The target was a Trm112 family protein from a Gammaproteobacteria bacterium, with the sequence: MDKKLLSILCCPVTHKGLSLARSSVLSSVNTAIEAGELLNRDGAVVTEKLKEALVTDDGKTLYPINDGIPVLLEGEACALDQLR

The starting design was a minibinder of 93 residues: GSIKEEIVEEIKTNPEAKREFIKFIKRIIGLGVVKSEDQEELMVELMLEQFISPKNPKKAISILEKAIEQSKNPKLVKLLRKAIKYIKSKENN

In silico complex, binder last:
């Protein structure tokens, strides 16, 4: 994902900053995706593994990045408390 | 300059085309996602760069075709078709 674009984006709900998900977060998320256990906030099962994602500064919410394009839609966000 | 620079400049200087492109971008990446309103033009430029020089040309073309279908501004449609033609010319080479 383009770092200049990341620097100007914010969470659509809180208007606070975003950062790239760490590799440990991506690994945990992708494990849940492979198991069919990750739901987005629309209630849909996420089926495609993520190469990149954004995390809110509080660490609670993940937004996917699809081929360098961030998806900052509330319904497509994933609550990270699913990964306990 | 380049075709990429021409497309970016034309969208930035055409208020109706800019407005429609921003609406389209907000549909795929979200509403209210820039940290400040004065950064919307930078967002437009950076998002156009993602579509004109994409990692996945076929997906980028599909996204731009959807923007064309949703647009009521013929100038924006012309610009997006030009972007698609540019992507296709680089894909074949």
């Amino acid at each position: 994902m383009d770092k200049k674009l990341l620097s100007i984006l914010c969470c659509p709900v809180t208007h606070k900053g975003l950062s790239l998900a760490r590799s440990s977060v991506l690994s945990s998320v992708n494990t849940a995706i492979e198991a069919g256990e990750l739901l987005n906030r629309d209630g849909a099962v996420v089926t495609e593994k993520l190469k990149e994602a954004l995390v809110t500064d509080d660490g609670k919410t993940l937004y996917p990045i699809n081929d360098g394009i961030p998806v900052l839609l509330e319904g497509e966000a994933c609550a990270l408390d699913q990964l306990r | 300059g380049s075709i990429k620079e021409e497309i970016v400049e034309e969208i930035k200087t055409n208020p109706e085309a800019k407005r429609e492109f921003i609406k389209f971008i907000k549909r795929i990446i979200g509403l209210g996602v820039v940290k400040s309103e004065d950064q919307e033009e930078l967002m437009v430029e950076l998002m156009l760069e993602q579509f004109i020089s994409p990692k996945n040309p076929k997906k980028a073309i599909s996204i731009l075709e959807k923007a064309i279908e949703q647009s009521k501004n013929p100038k924006l449609v012309k610009l997006l078709r030009k972007a698609i033609k540019y992507i296709k010319s680089k894909e074949n080479n």

The site was a largely hydrophobic surface formed by the target's helical residues Leu5 and Ile8, the following Leu9 and Cys10, and a loop running from Ile69 to Leu73. Charged target residues, including Asp2 and Asp67, bordered it. The binder met this surface with its second, third and fourth helices and the loops between them. All structures and binding outcomes described here were computed rather than measured.

The mutation M43F replaced a methionine in the binder's third helix that only grazed target Ile8. The mutant ranked about the same as the starting design and was not retained. Phe43 packed against target Leu5, Ile8 and Leu9, and binder Lys35 gained contact with target Cys10, but this broader packing brought no predicted benefit.

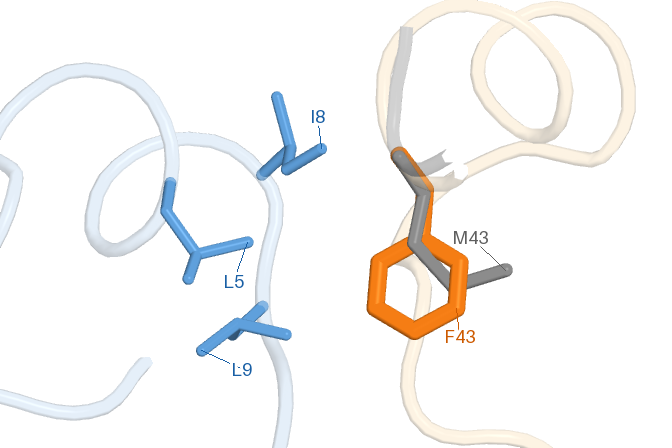
M43F beside target Leu5, Ile8 and Leu9, with the old side chain in gray, the new in orange and target residues in blue. The close-ups each come from a single predicted structure, whose polar contacts are dashed; only those that persist from model to model count as bonds in the text.

Further along that helix, F51H altered a phenylalanine resting on target Ile69. It was predicted to weaken binding greatly. The mutant could not be placed reliably on the target, but a smaller, more polar ring was probably a poor partner for isoleucine.

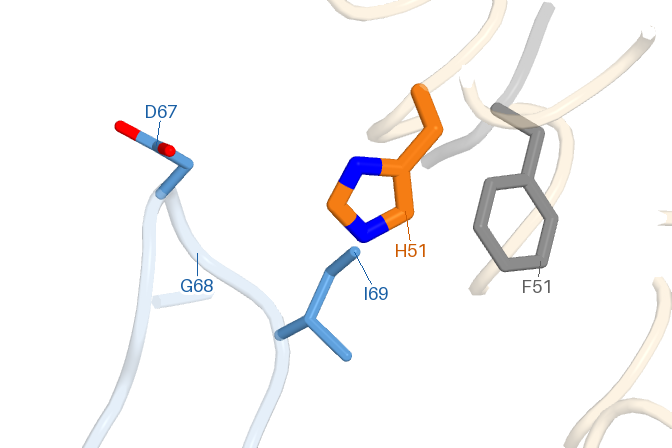
F51H with target Asp67, Gly68 and Ile69.

K35A shortened a lysine in the loop between the binder's second and third helices. Lys35 hydrogen-bonded to the backbone of target Ser7 and Ile8 and packed against Ile8 and Leu9. The mutant ranked worse, and its position on the target was uncertain. Alanine could in principle keep the main-chain bond to Ile8, so the loss probably reflected the packing and Ser7 bond supplied by the long side chain.

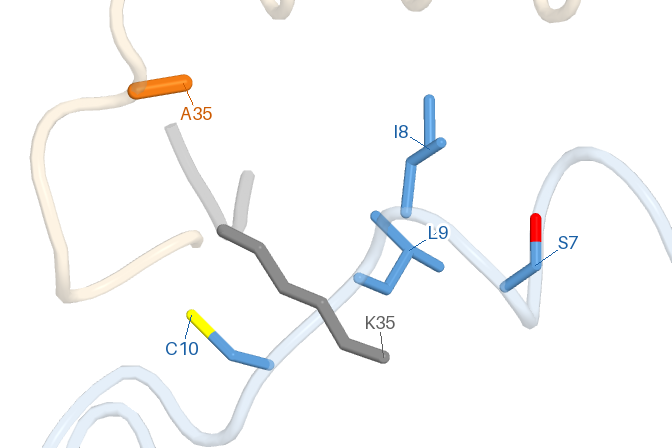
K35A superimposed on the earlier design's pose, with target Ser7, Ile8, Leu9 and Cys10.

In the same loop, G30M added a side chain where glycine lightly brushed target Leu72 and Leu73. The calculation disfavored it and gave no dependable arrangement of the complex. The loop may have needed glycine's small size or backbone freedom.

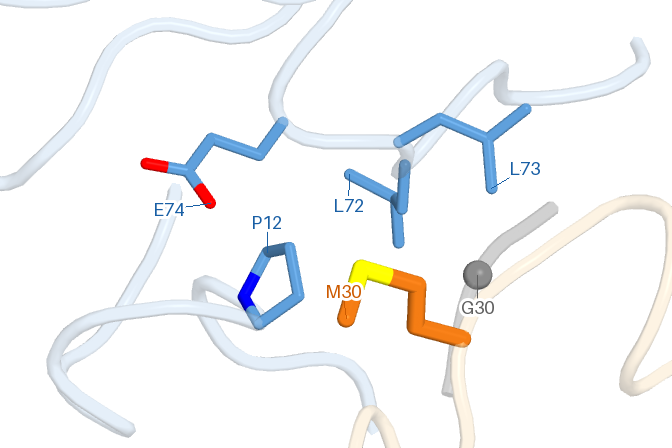
G30M with target Pro12, Leu72, Leu73 and Glu74.

V33Y enlarged a nearby valine that lay against target Leu9 and Leu72 and shared a main-chain hydrogen bond with Cys10. This mutation was predicted to diminish binding, so the starting design remained the working design. The new contacts were uncertain, although tyrosine may have been too bulky where the two backbones met.

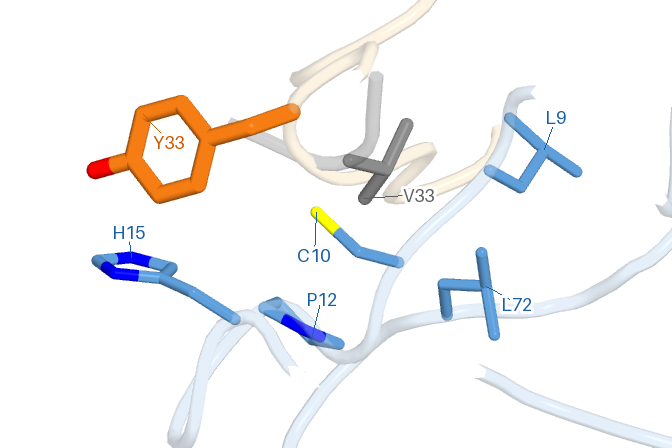
V33Y with target Leu9, Cys10, Pro12, His15 and Leu72.

In the binder's second helix, I29L changed a residue that contacted target Pro70 and formed a main-chain hydrogen bond with Leu72. The mutant ranked better and became the working design. Leu29 kept the bond but packed against target Ile69 instead. Binder Leu31 gained contacts with target Leu9, Pro70 and Leu72, while binder Val33 lost Leu9 and Leu72 and binder Lys35 lost Leu9. Moving the side-chain branch apparently let the adjoining loop settle differently on the hydrophobic surface.

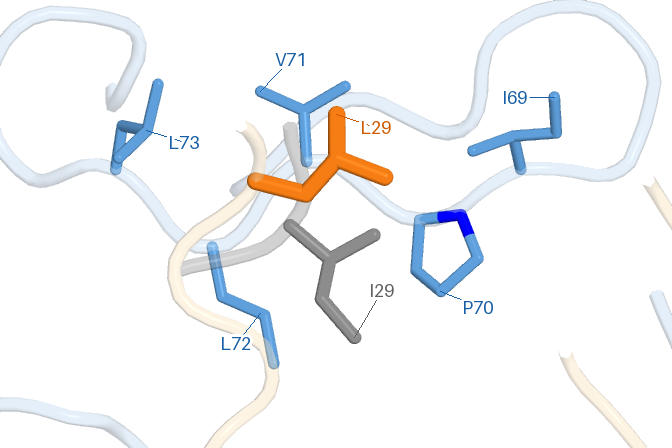
I29L with target residues Ile69 through Leu73.

On this background, F51D substituted aspartate for the ring that covered target Ile69. It was strongly disfavored by the calculation. No reliable complex emerged, but a carboxylate would be expected to sacrifice hydrophobic packing and be costly to bury.

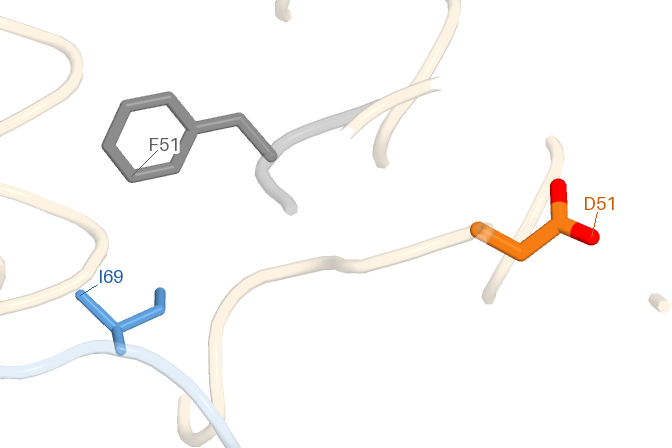
F51D superimposed on the earlier design's pose, with target Ile69.

L31I altered the binder loop residue that now lay across target Leu9, Pro70 and Leu72. It was predicted to boost binding greatly and joined I29L in the working design. Ile31 retained Pro70 and Leu72 but gave up Leu9, and binder Val33 shifted from target Pro12 to His15. The contacts alone did not explain so large a gain; branching nearer the backbone may have steadied the loop.

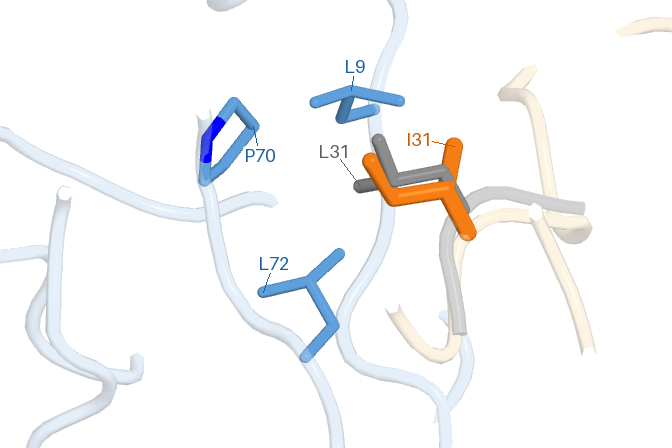
L31I with target Leu9, Pro70 and Leu72.

In the binder's fourth helix, K59R replaced a lysine that formed a salt bridge with target Asp67. The mutation was predicted to strengthen binding and was carried forward, giving I29L/L31I/K59R. Arg59 preserved that bridge, added one to target Glu48, and packed against Asn66 and Asp67. Its longer reach and broad guanidinium group probably allowed it to engage both acids.

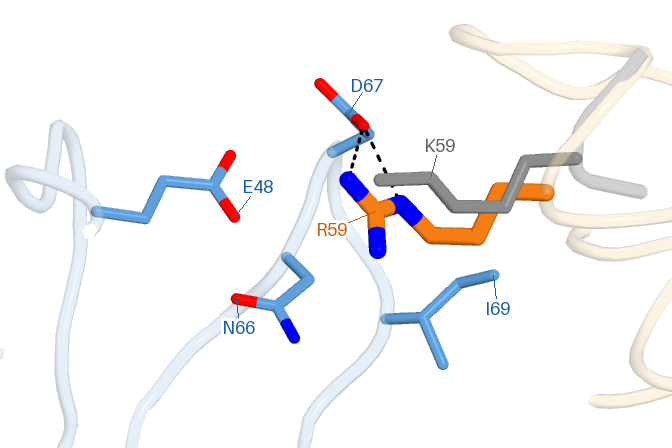
K59R with target Glu48, Asn66, Asp67 and Ile69.

I31F put an aromatic ring in place of the isoleucine touching target Pro70 and Leu72. The mutant ranked far worse than the working design. Phe31 kept both contacts and reached target Leu9, but the hydrogen bonds from binder Val33 to target Cys10 and from binder Lys35 to target Ser7 disappeared. The ring seemed to gain its packing by displacing the rest of the loop.

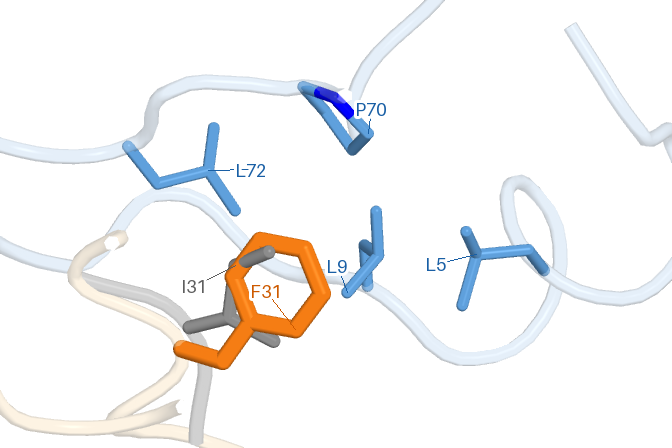
I31F with target Leu5, Leu9, Pro70 and Leu72.

P54M changed a proline with no persistent target contact, in the loop after the binder's third helix. It was predicted to diminish binding sharply. Met54 reached target Asp67 and Ile69, and binder Met43 and Gln50 also gained packing, although binder Lys55 lost contact with Asp67. Proline's rigidity may have mattered more to this loop than the added contacts.

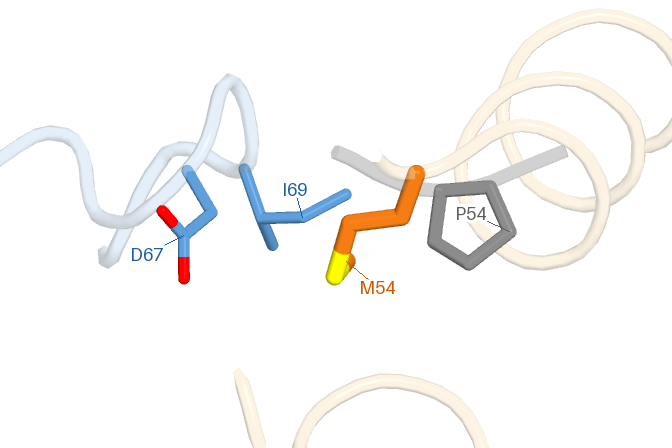
P54M with target Asp67 and Ile69.

Q50Y replaced a third-helix glutamine that only skimmed target Asp2, Asp67, Gly68 and Ile69. The calculation heavily disfavored this mutant. Tyr50 hydrogen-bonded to the backbone of target Asp2 and packed against Asp2, Leu5 and Gly68, yet binder Val33 and Lys35 lost their main-chain bonds to target Cys10 and Ile8. The added bulk may have shifted the binder, with the cost falling on another part of the interface.

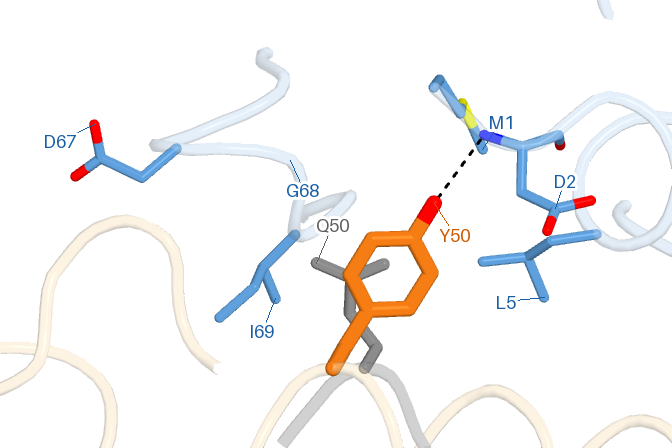
Q50Y with target Met1, Asp2, Leu5, Asp67, Gly68 and Ile69.

I28V trimmed a second-helix residue in marginal contact with target Leu73. Predicted binding was essentially unchanged, and the mutation was not kept. Valine made the same glancing contact, suggesting that the missing carbon had contributed little.

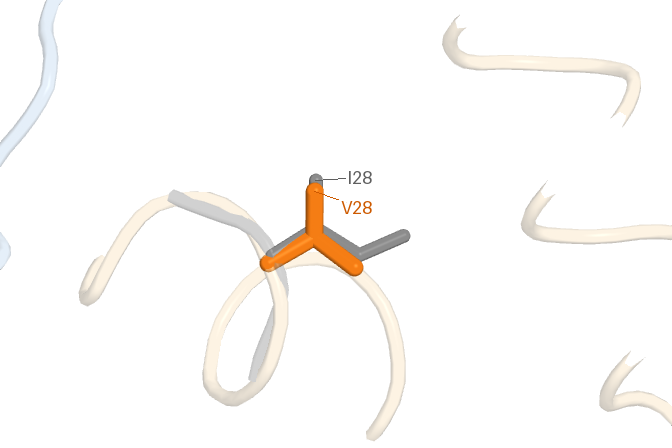
I28V, with no target residue near enough to be drawn.

F51Y added a hydroxyl group to the binder ring lying against target Ile69. The mutant ranked far worse. Tyr51 still touched Ile69, but binder Lys35 lost packing against target Ser7 and Cys10, as did binder Arg59 against target Asp67. Taken with histidine and aspartate, this result suggested that the position tolerated polarity poorly, even with the ring preserved.

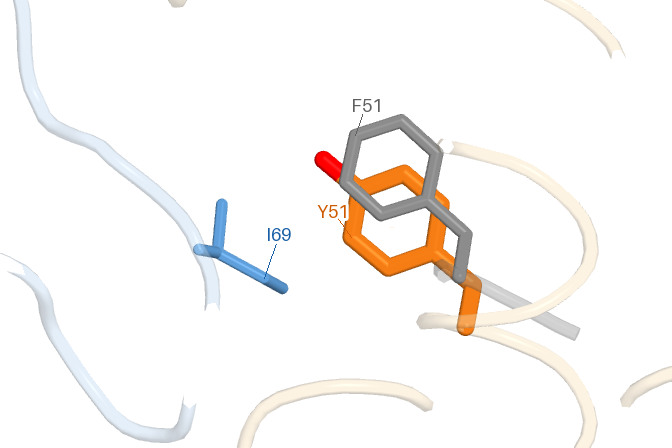
F51Y with target Ile69.

In the third helix, Q39F exchanged a glutamine contacting target Ile8 for phenylalanine. The calculation neither favored nor disfavored it, and Gln39 stayed. The ring also packed against Ile8 alone, so greater hydrophobicity apparently offered little here.

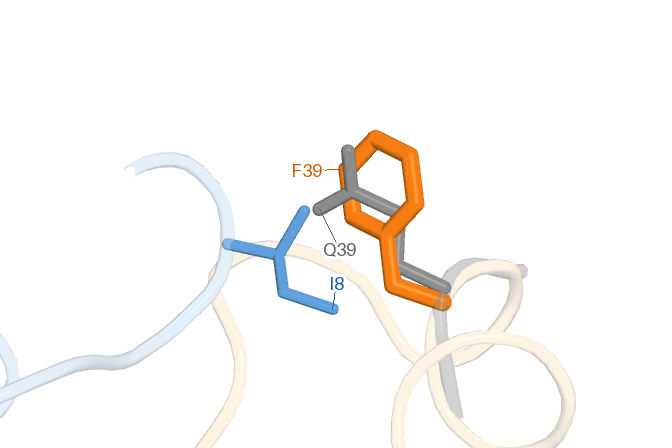
Q39F with target Ile8.

N56R replaced a binder loop asparagine that packed against and hydrogen-bonded to target Asp67. It was predicted to weaken binding substantially. Arg56 formed a salt bridge with Asp67, but binder Lys55 lost its contact there. With binder Arg59 already paired to that acid, another long cation probably crowded a space better suited to a short, neutral side chain.

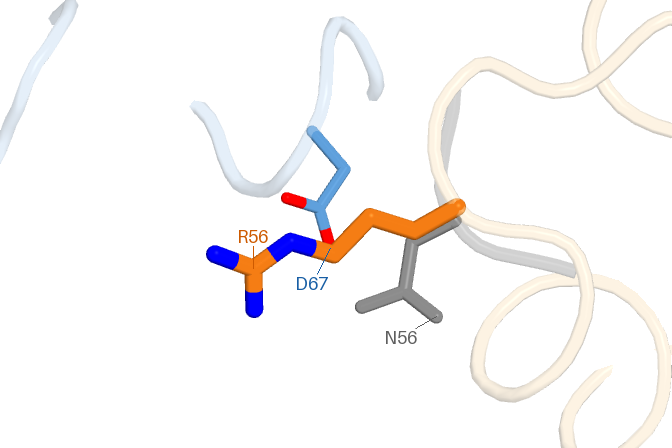
N56R with target Asp67.

The best design overall was I29L/L31I/K59R, which ranked far better than the start and had a confidently predicted interface. Its sequence was: GSIKEEIVEEIKTNPEAKREFIKFIKRILGIGVVKSEDQEELMVELMLEQFISPKNPKRAISILEKAIEQSKNPKLVKLLRKAIKYIKSKENN

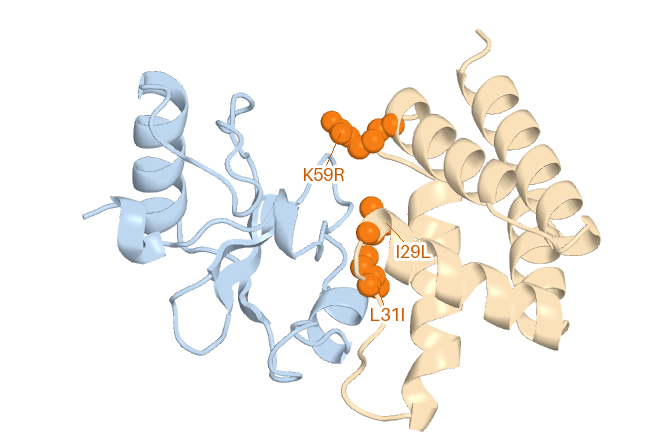
The final complex, with the target in pale blue, the binder in pale orange and the I29L/L31I/K59R side chains as orange spheres.

Against this target, the predictions favored aliphatic side chains of a particular shape along Ile69, Pro70 and Leu72: leucine at binder position 29 and isoleucine at 31. They favored keeping Gly30, Val33 and Lys35 in the binder loop that hydrogen-bonded to the target backbone at Ser7, Ile8 and Cys10. In the binder's third helix, nonpolar Phe51 was preferred against target Ile69, while Leu42, Leu46 and Met47 covered the target helix but were not varied. Around target Asp67, the preferred binder residues were Pro54, a neutral Asn56, and an Arg59 that also reached target Glu48. Binder positions 28, 39 and 43 each tolerated the substitution tried. The predictions disfavored polarity at 51, large side chains at 30, 31, 33 and 50, truncation at 35, methionine at 54 and arginine at 56. Extra packing was not rewarded when it came at the expense of the loop's hydrogen bonds to the target backbone.